Nanobody designs against a MobA-like NTP transferase domain-containing protein

The nanobody covered a surface of this MobA-like NTP transferase domain-containing protein made of two helical stretches and an adjoining strand. The helices presented leucine, isoleucine and valine side chains interspersed with glutamates. Every structure and binding outcome described here came from prediction, with no experimental measurement behind it.

Target sequence: MDDYASHSPLVGASRGFENSSGEYTLLLPCDTPFLSAEILLLLMELCVNRDAAVPRWPNDYIEPLQAVYRTRAALAASKKALNEGRMDMRSMIGNLKRVRYVSTIVLREIDPELRTFFNVNTPADLKMAELILEKER

Starting nanobody sequence: DVQLVESGGGVVQPGGSLRLSCVASGYPFGILLMGWYRQAPGKEREKVAHIIIGDRTKYADSAKGRFTISRDESKNTVYLQMNSLRPEDTAAYYCRAGYYDEDPFYWGQGTLVTVSS

This is the structural model for those sequences.
């Protein structure tokens, strides 16, 4: 049964982790037409041997829906948060041990206008795009 | 205390080559991005190239095909091989390093490159 009524990004992320077969899962936000492949690849590199690689702004705002997670750890963390009645992505991230935050100031060297984080302002059912990520270089 | 020390600048004729080096010390781990910038007299400082973890590189259009950025991770050193130099490449060249989890970037003192007949 799908918990349709919640409309929570955490519920969607949890289902994405559950359905992912890769060791790492890349979350992507809906309606971001200027995604930077270079930033996504960097986040995947930075998540190696970590539970998450999450962009963070100087004011401590984070981009948890454009981030890479270790699939099994994130699934467990998301289920724990949901079982405790928490519906936000920060609660899931707080249950992870080895989180690497990635400064948007450094990301500006790759994408000077940070267009990768530009969202189209539409009413959003945040939909998780699921990519099976394999570490191949 | 992070220090970036550039070397390899000098005077060269058009068509010549130079190799710049930048050694980072004082914080040998956690550097995500190292790069080269340049500033010609009377102009704004501009990016030339950068290299990030996984040896991914990006070049300004003015550098593509002539300059190569590389690094030796064991020595925390980044290099800029500059070939087919032109008079418009004359500038002070600066090394820059940024960390994935810190706001401040670090700059070197610069090394001067002069391309003239």
């Amino acid at each position: 049964m799908d918990d349709y009524a919640s409309h929570s990004p955490l519920v969607g992320a949890s289902r994405g982790f559950e359905n992912s077969s890769g060791e790492y899962t890349l979350l992507l936000p809906c309606d971001t037409p200027f995604l930077s492949a270079e930033i996504l690849l960097l986040l995947m590199e930075l998540c190696v041997n970590r539970d998450a690689a999450v962009p963070r702004w100087p004011n401590d705002y984070i981009e948890p829906l454009q981030a890479v997670y270790r699939t099994r750890a994130a699934l467990a963390a998301s289920k724990k948060a949901l079982n405790e009645g928490r519906m936000d992505m920060r609660s899931m991230i707080g249950n992870l041990k080895r989180v690497r935050y990635v400064s948007t100031i450094v990301l500006r060297e790759i994408d000077p206008e940070l267009r990768t984080f530009f969202n189209v302002n539409t009413p959003a059912d945040l939909k998780m795009a699921e990519l099976i990520l394999e570490k191949e270089r | 205390d992070v220090q970036l020390v550039e070397s390899g600048g000098g005077v060269v004729q058009p068509g010549g080559s130079l190799r710049l080096s930048c050694v980072a010390s004082g914080y040998p781990f956690g550097i995500l991005l190292m790069g080269w910038y340049r500033q010609a007299p009377g102009k704004e400082r501009e990016k030339v190239a950068h290299i990030i973890i996984g040896d991914r590189t990006k070049y300004a259009d003015s550098a593509k095909g002539r300059f190569t950025i590389s690094r030796d991770e064991s020595k925390n050193t980044v290099y800029l091989q500059m070939n087919s130099l032109r008079p418009e490449d004359t500038a002070a060249y600066y090394c820059r390093a940024g960390y994935y989890d810190e706001d401040p970037f670090y700059w070197g003192q610069g090394t001067l490159v002069t391309v003239s007949s």

Residues are numbered sequentially along each chain, without an antibody numbering scheme. Each mutant was built from and compared with the reference, meaning the best design up to that point. All substitutions were in the binder.

Mutant 1. I52→R in CDR2 was combined with D103→A in CDR3. The isoleucine had packed against target L42, and the aspartate against target I105. The mutant was predicted to bind more weakly, and it had no reliable placement on the target. A long, charged arginine may have suited the leucine surface poorly, but the loss could have come from either substitution.

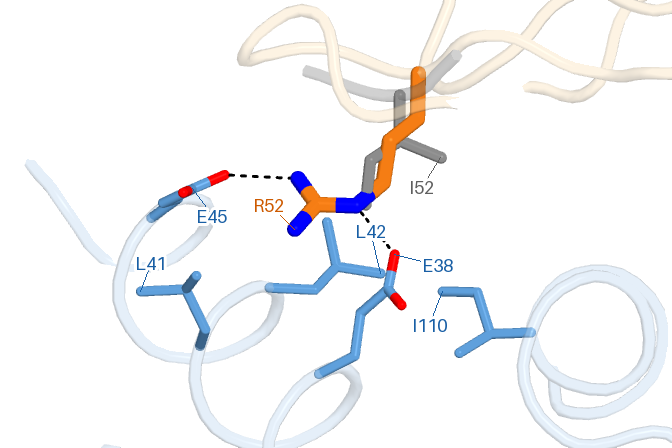
I52→R near target E38, L41, L42, E45 and I110, with the old side chain in gray, the new one in orange and target residues in blue. Each close-up shows one of several predicted models, with close polar atoms joined by dashes; the text follows the consensus of the predictions, so the two can differ.

Mutant 2. L33→Q changed a CDR1 leucine that lay against target E109. The result was a large predicted loss, with no dependable model of the complex. Glutamine is similar to leucine in size but ends in an amide, which may have lacked hydrogen-bond partners here.

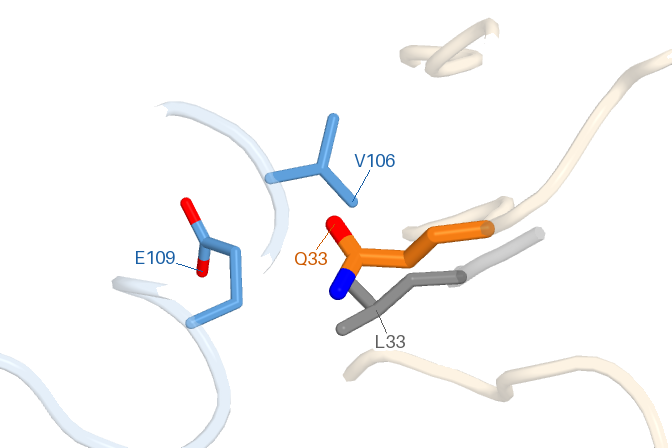
L33→Q beside target V106 and E109.

Mutant 3. L33→V put a shorter, beta-branched side chain in place of the same leucine next to target E109. This was predicted to destabilize the complex, and the binding arrangement became uncertain. Since valine is also nonpolar, the position seemed to need leucine's reach or shape as well.

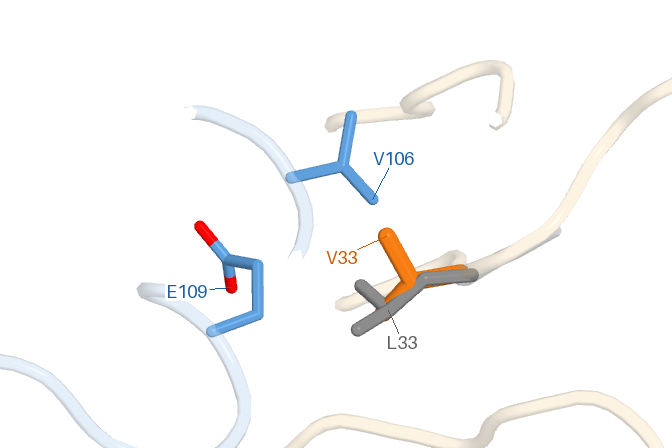
L33→V with target V106 and E109.

Mutant 4. L33→Y exchanged the leucine contacting target E109 for an aromatic residue. Predicted binding weakened, again without a trustworthy pose. The ring may have been too bulky. Together, the polar, smaller and larger replacements suggested a snug site for a medium-sized aliphatic side chain.

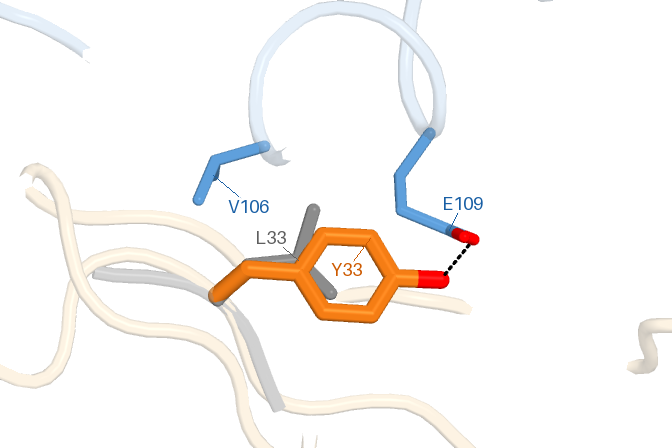
L33→Y alongside target V106 and E109.

Mutant 5. I52→T replaced the CDR2 isoleucine resting on target L42. The mutant was predicted to bind more tightly and became the reference. T52 kept the contact with L42, and binder L33 now also packed against target V106. Threonine retains isoleucine's branching with less bulk, which may have let the neighboring loops settle more closely on the helices.

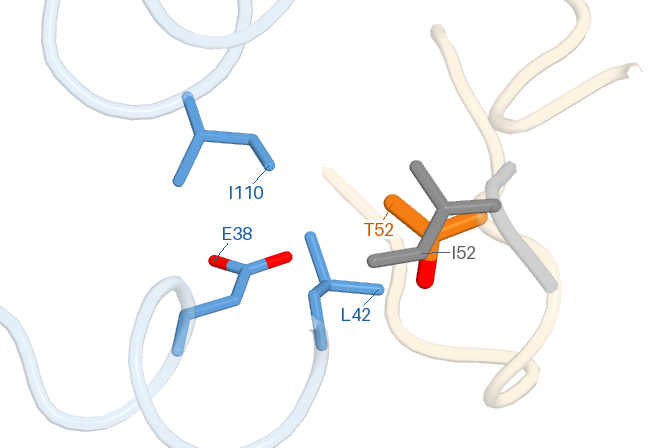
I52→T among target E38, L42 and I110.

Mutant 6. I53→V and K58→N were made together in CDR2. In the reference, I53 lay on target L46, while K58 formed a salt bridge with target E38 and a hydrogen bond to the backbone of target I110. The pair was predicted to destabilize the complex greatly, and no convincing pose emerged. Both side chains had been shortened, so either might have fallen short of its partners.

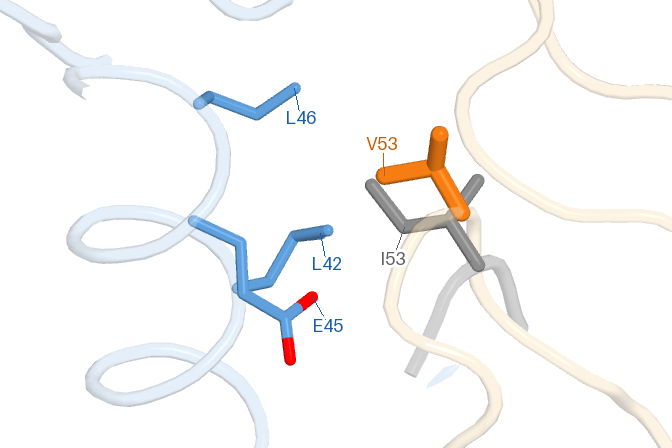
I53→V facing target L42, E45 and L46.

Mutant 7. K58→N alone replaced the lysine that reached target E38 and the I110 backbone. This gave a predicted loss. N58 held no consistent contact with the target. Binder K47 also lost its salt bridge to target E109, although binder H50 gained a hydrogen bond to that residue's backbone. The short, neutral asparagine apparently could not stand in for lysine in this pose. The larger loss in mutant 6 suggested that I53→V had added a cost of its own.

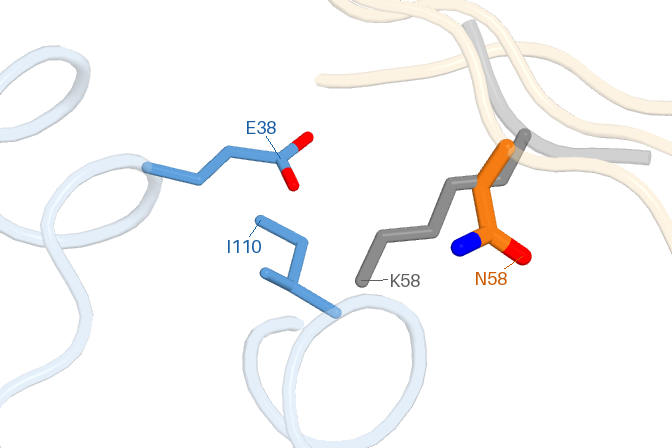
K58→N near target E38 and I110.

Mutant 8. H50→K changed a CDR2 histidine that only grazed target E109. The mutant was predicted to bind far more weakly. K50 formed both a salt bridge and a backbone hydrogen bond with E109, and binder I53 and P104 gained packing. However, binder Y37 and K47 lost their hydrogen bonds to E109, and binder Y100 lost one to target R100. The lysine probably displaced the glutamate's established partners, a reminder that a new salt bridge can cost more than it brings.

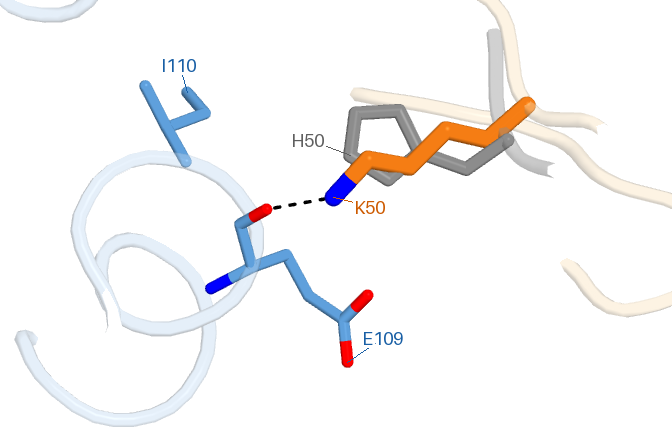
H50→K next to target E109 and I110.

Mutant 9. F105→Y added a hydroxyl to the CDR3 phenylalanine that packed against target I105, V106 and E109. The substitution was predicted to destabilize the complex. Y105 made no lasting target contact, and binder Y100 lost its packing on target L46 and its hydrogen bond to target R100. The added length and polarity may have forced the ring off the helix and disturbed the rest of the loop.

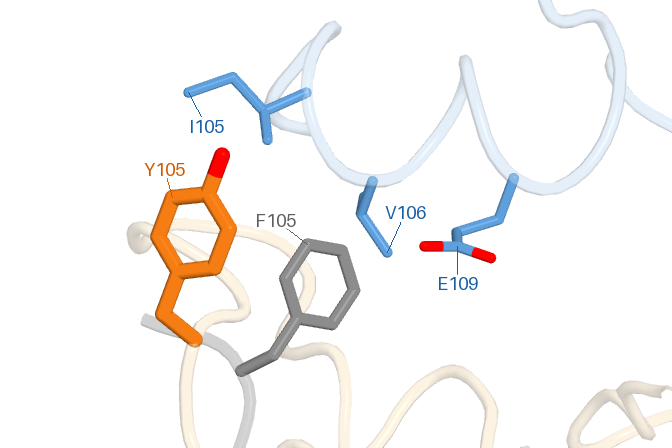
F105→Y with target I105, V106 and E109.

Mutant 10. L33→Q was made again, this time in the reference carrying T52, where the leucine touched both target V106 and E109. Predicted binding fell sharply, and the complex could not be modelled with confidence. The agreement with mutant 2 supported a need for nonpolar packing at this position in either background.

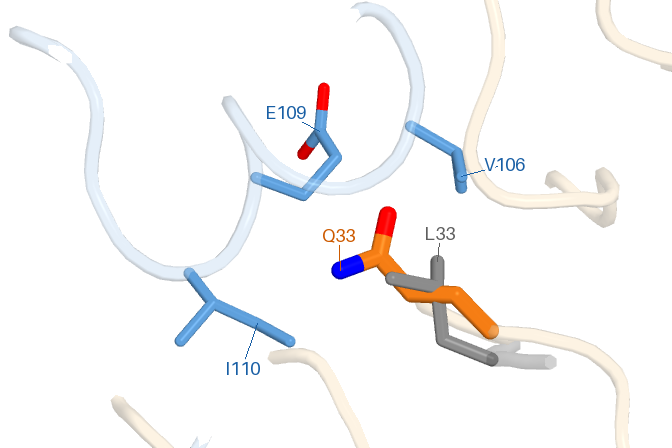
L33→Q near target V106, E109 and I110, with the mutant laid onto the earlier design's pose.

Mutant 11. Y99→N and F105→L were combined in CDR3. Binder Y99 had only brushed target V106, whereas binder F105 sat against target I105, V106 and E109. The pair was predicted to stabilize the complex, and both were carried into the new reference. N99 remained peripheral, and binder L105 kept the phenylalanine's partners. Binder L33 gained packing on target I110, binder Y100 reached target L42, and binder H50 hydrogen-bonded to target E38. Meanwhile, binder L32 left target L42 and V106, and binder K47 lost its salt bridge to E109. Smaller side chains may have allowed the interface to reseat, though neither substitution was tested alone.

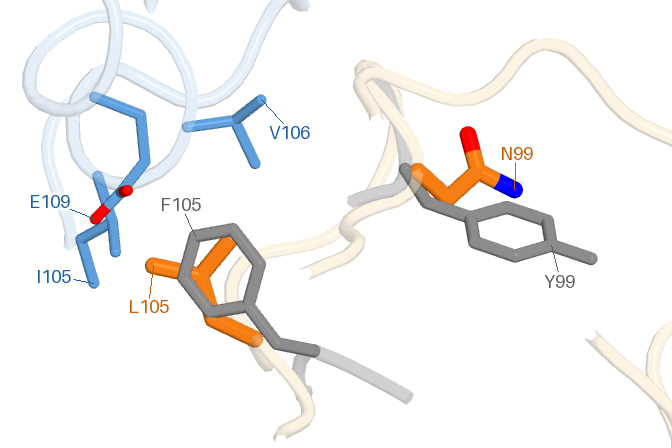
F105→L and Y99→N, shown with target I105, V106 and E109.

Mutant 12. I53→Y and K58→R enlarged two CDR2 side chains. I53 had packed across target L42, E45 and L46, and K58 by now touched target E38 and I110 only lightly. A large predicted loss followed. R58 formed a salt bridge with E38, but Y53 kept only E45 and L46, and binder D101 lost its salt bridge to target R100. The ring may have fitted the helix less well than isoleucine, although the arginine could also have contributed.

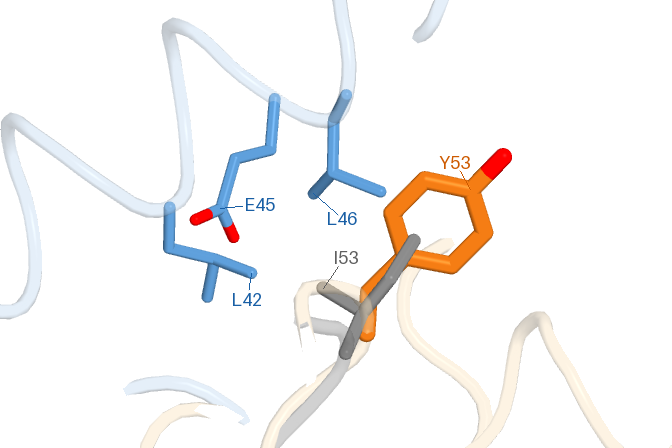
I53→Y against target L42, E45 and L46.

Mutant 13. Y100→S replaced the CDR3 tyrosine that packed on target L42, L46 and V106 and shared a backbone-to-backbone hydrogen bond with target S103. This was predicted to weaken binding severely. S100 made only a glancing contact with target Y101. Binder L33 lost target V106, binder D101 lost its salt bridge to target R100, and binder E102 lost its backbone hydrogen bond to target S103. New contacts from binder L32, K58 and R96 did not compensate. The ring had probably both bridged the helices and held CDR3 against the strand.

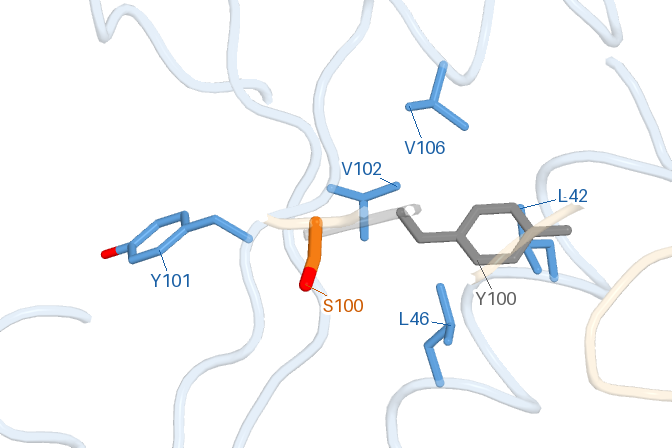
Y100→S amid target L42, L46, Y101, V102 and V106.

Mutant 14. K58→S in CDR2 was paired with D101→T in CDR3. The lysine had been in slight contact with target E38 and I110, and the aspartate had packed against target R100 and formed a salt bridge with it. Predicted binding was essentially unchanged, and the reference was retained. S58 just reached E38, while T101 kept the packing on R100 without the salt bridge. Both charges appeared dispensable here, unless the effects offset each other. K58 may have mattered less than in mutant 7 because it was already loosely engaged.

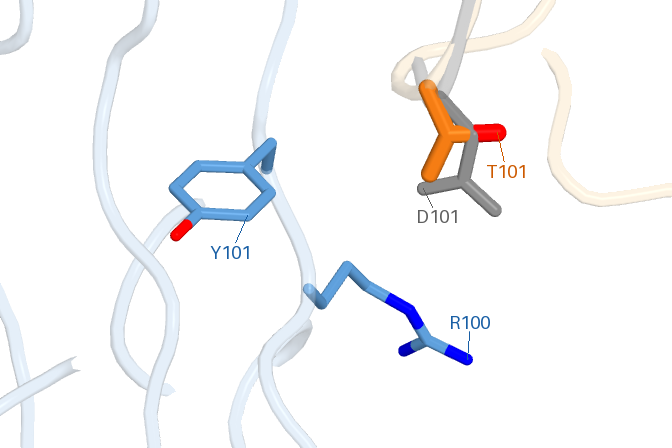
D101→T beside target R100 and Y101.

Mutant 15. F29→V changed a CDR1 phenylalanine that had no stable contact with the target. The outcome was a predicted gain, and the mutant became the reference. V29 also stayed clear of the target, while binder K58 regained its salt bridge to target E38. An indirect effect on loop shape was possible, but the contacts did not explain the result.

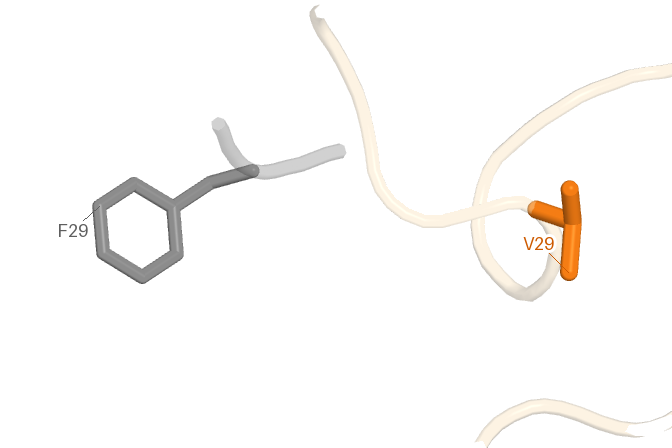
F29→V with the old binder laid onto the new pose and no target residue close enough to be drawn.

Mutant 15 was the best design overall, carrying F29→V, I52→T, Y99→N and F105→L. It was predicted to bind far more tightly than the starting nanobody, with a confidently modelled interface.

Final nanobody sequence: DVQLVESGGGVVQPGGSLRLSCVASGYPVGILLMGWYRQAPGKEREKVAHITIGDRTKYADSAKGRFTISRDESKNTVYLQMNSLRPEDTAAYYCRAGNYDEDPLYWGQGTLVTVSS

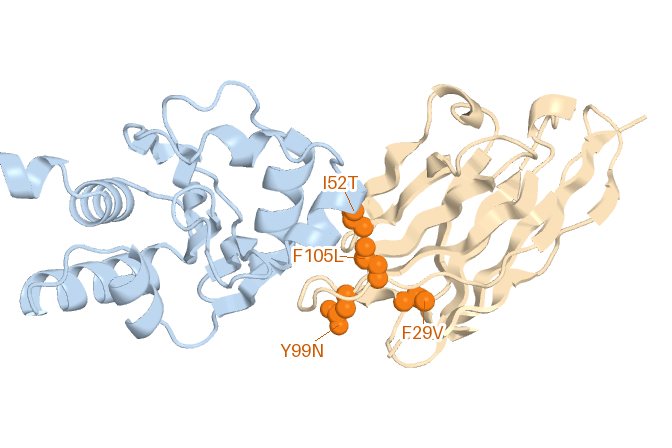
The whole final complex, with the target in pale blue, the binder in pale orange and the side chains that differ from the start as orange spheres.

The predictions favored closely fitted nonpolar packing on target L42, L46, I105, V106 and I110. On the binder, this meant a large ring at Y100 spanning the helices, leucine at 33, and aliphatic side chains at 53 and 105, although the evidence for I53 and L105 came from paired substitutions. Threonine was preferred to isoleucine at binder position 52.

The favored polar arrangement placed binder Y37, K47 and R96 around target E109, binder H50 and K58 at target E38, and binder R56 at target E45. Binder Y100, E102 and D103 hydrogen-bonded to target S103 on the strand, while the salt bridge from binder D101 to target R100 appeared less important. The predictions argued against polar, shorter or aromatic replacements for binder L33, a lysine at 50 competing for target E109, a tyrosine at 105, and a small side chain in place of binder Y100.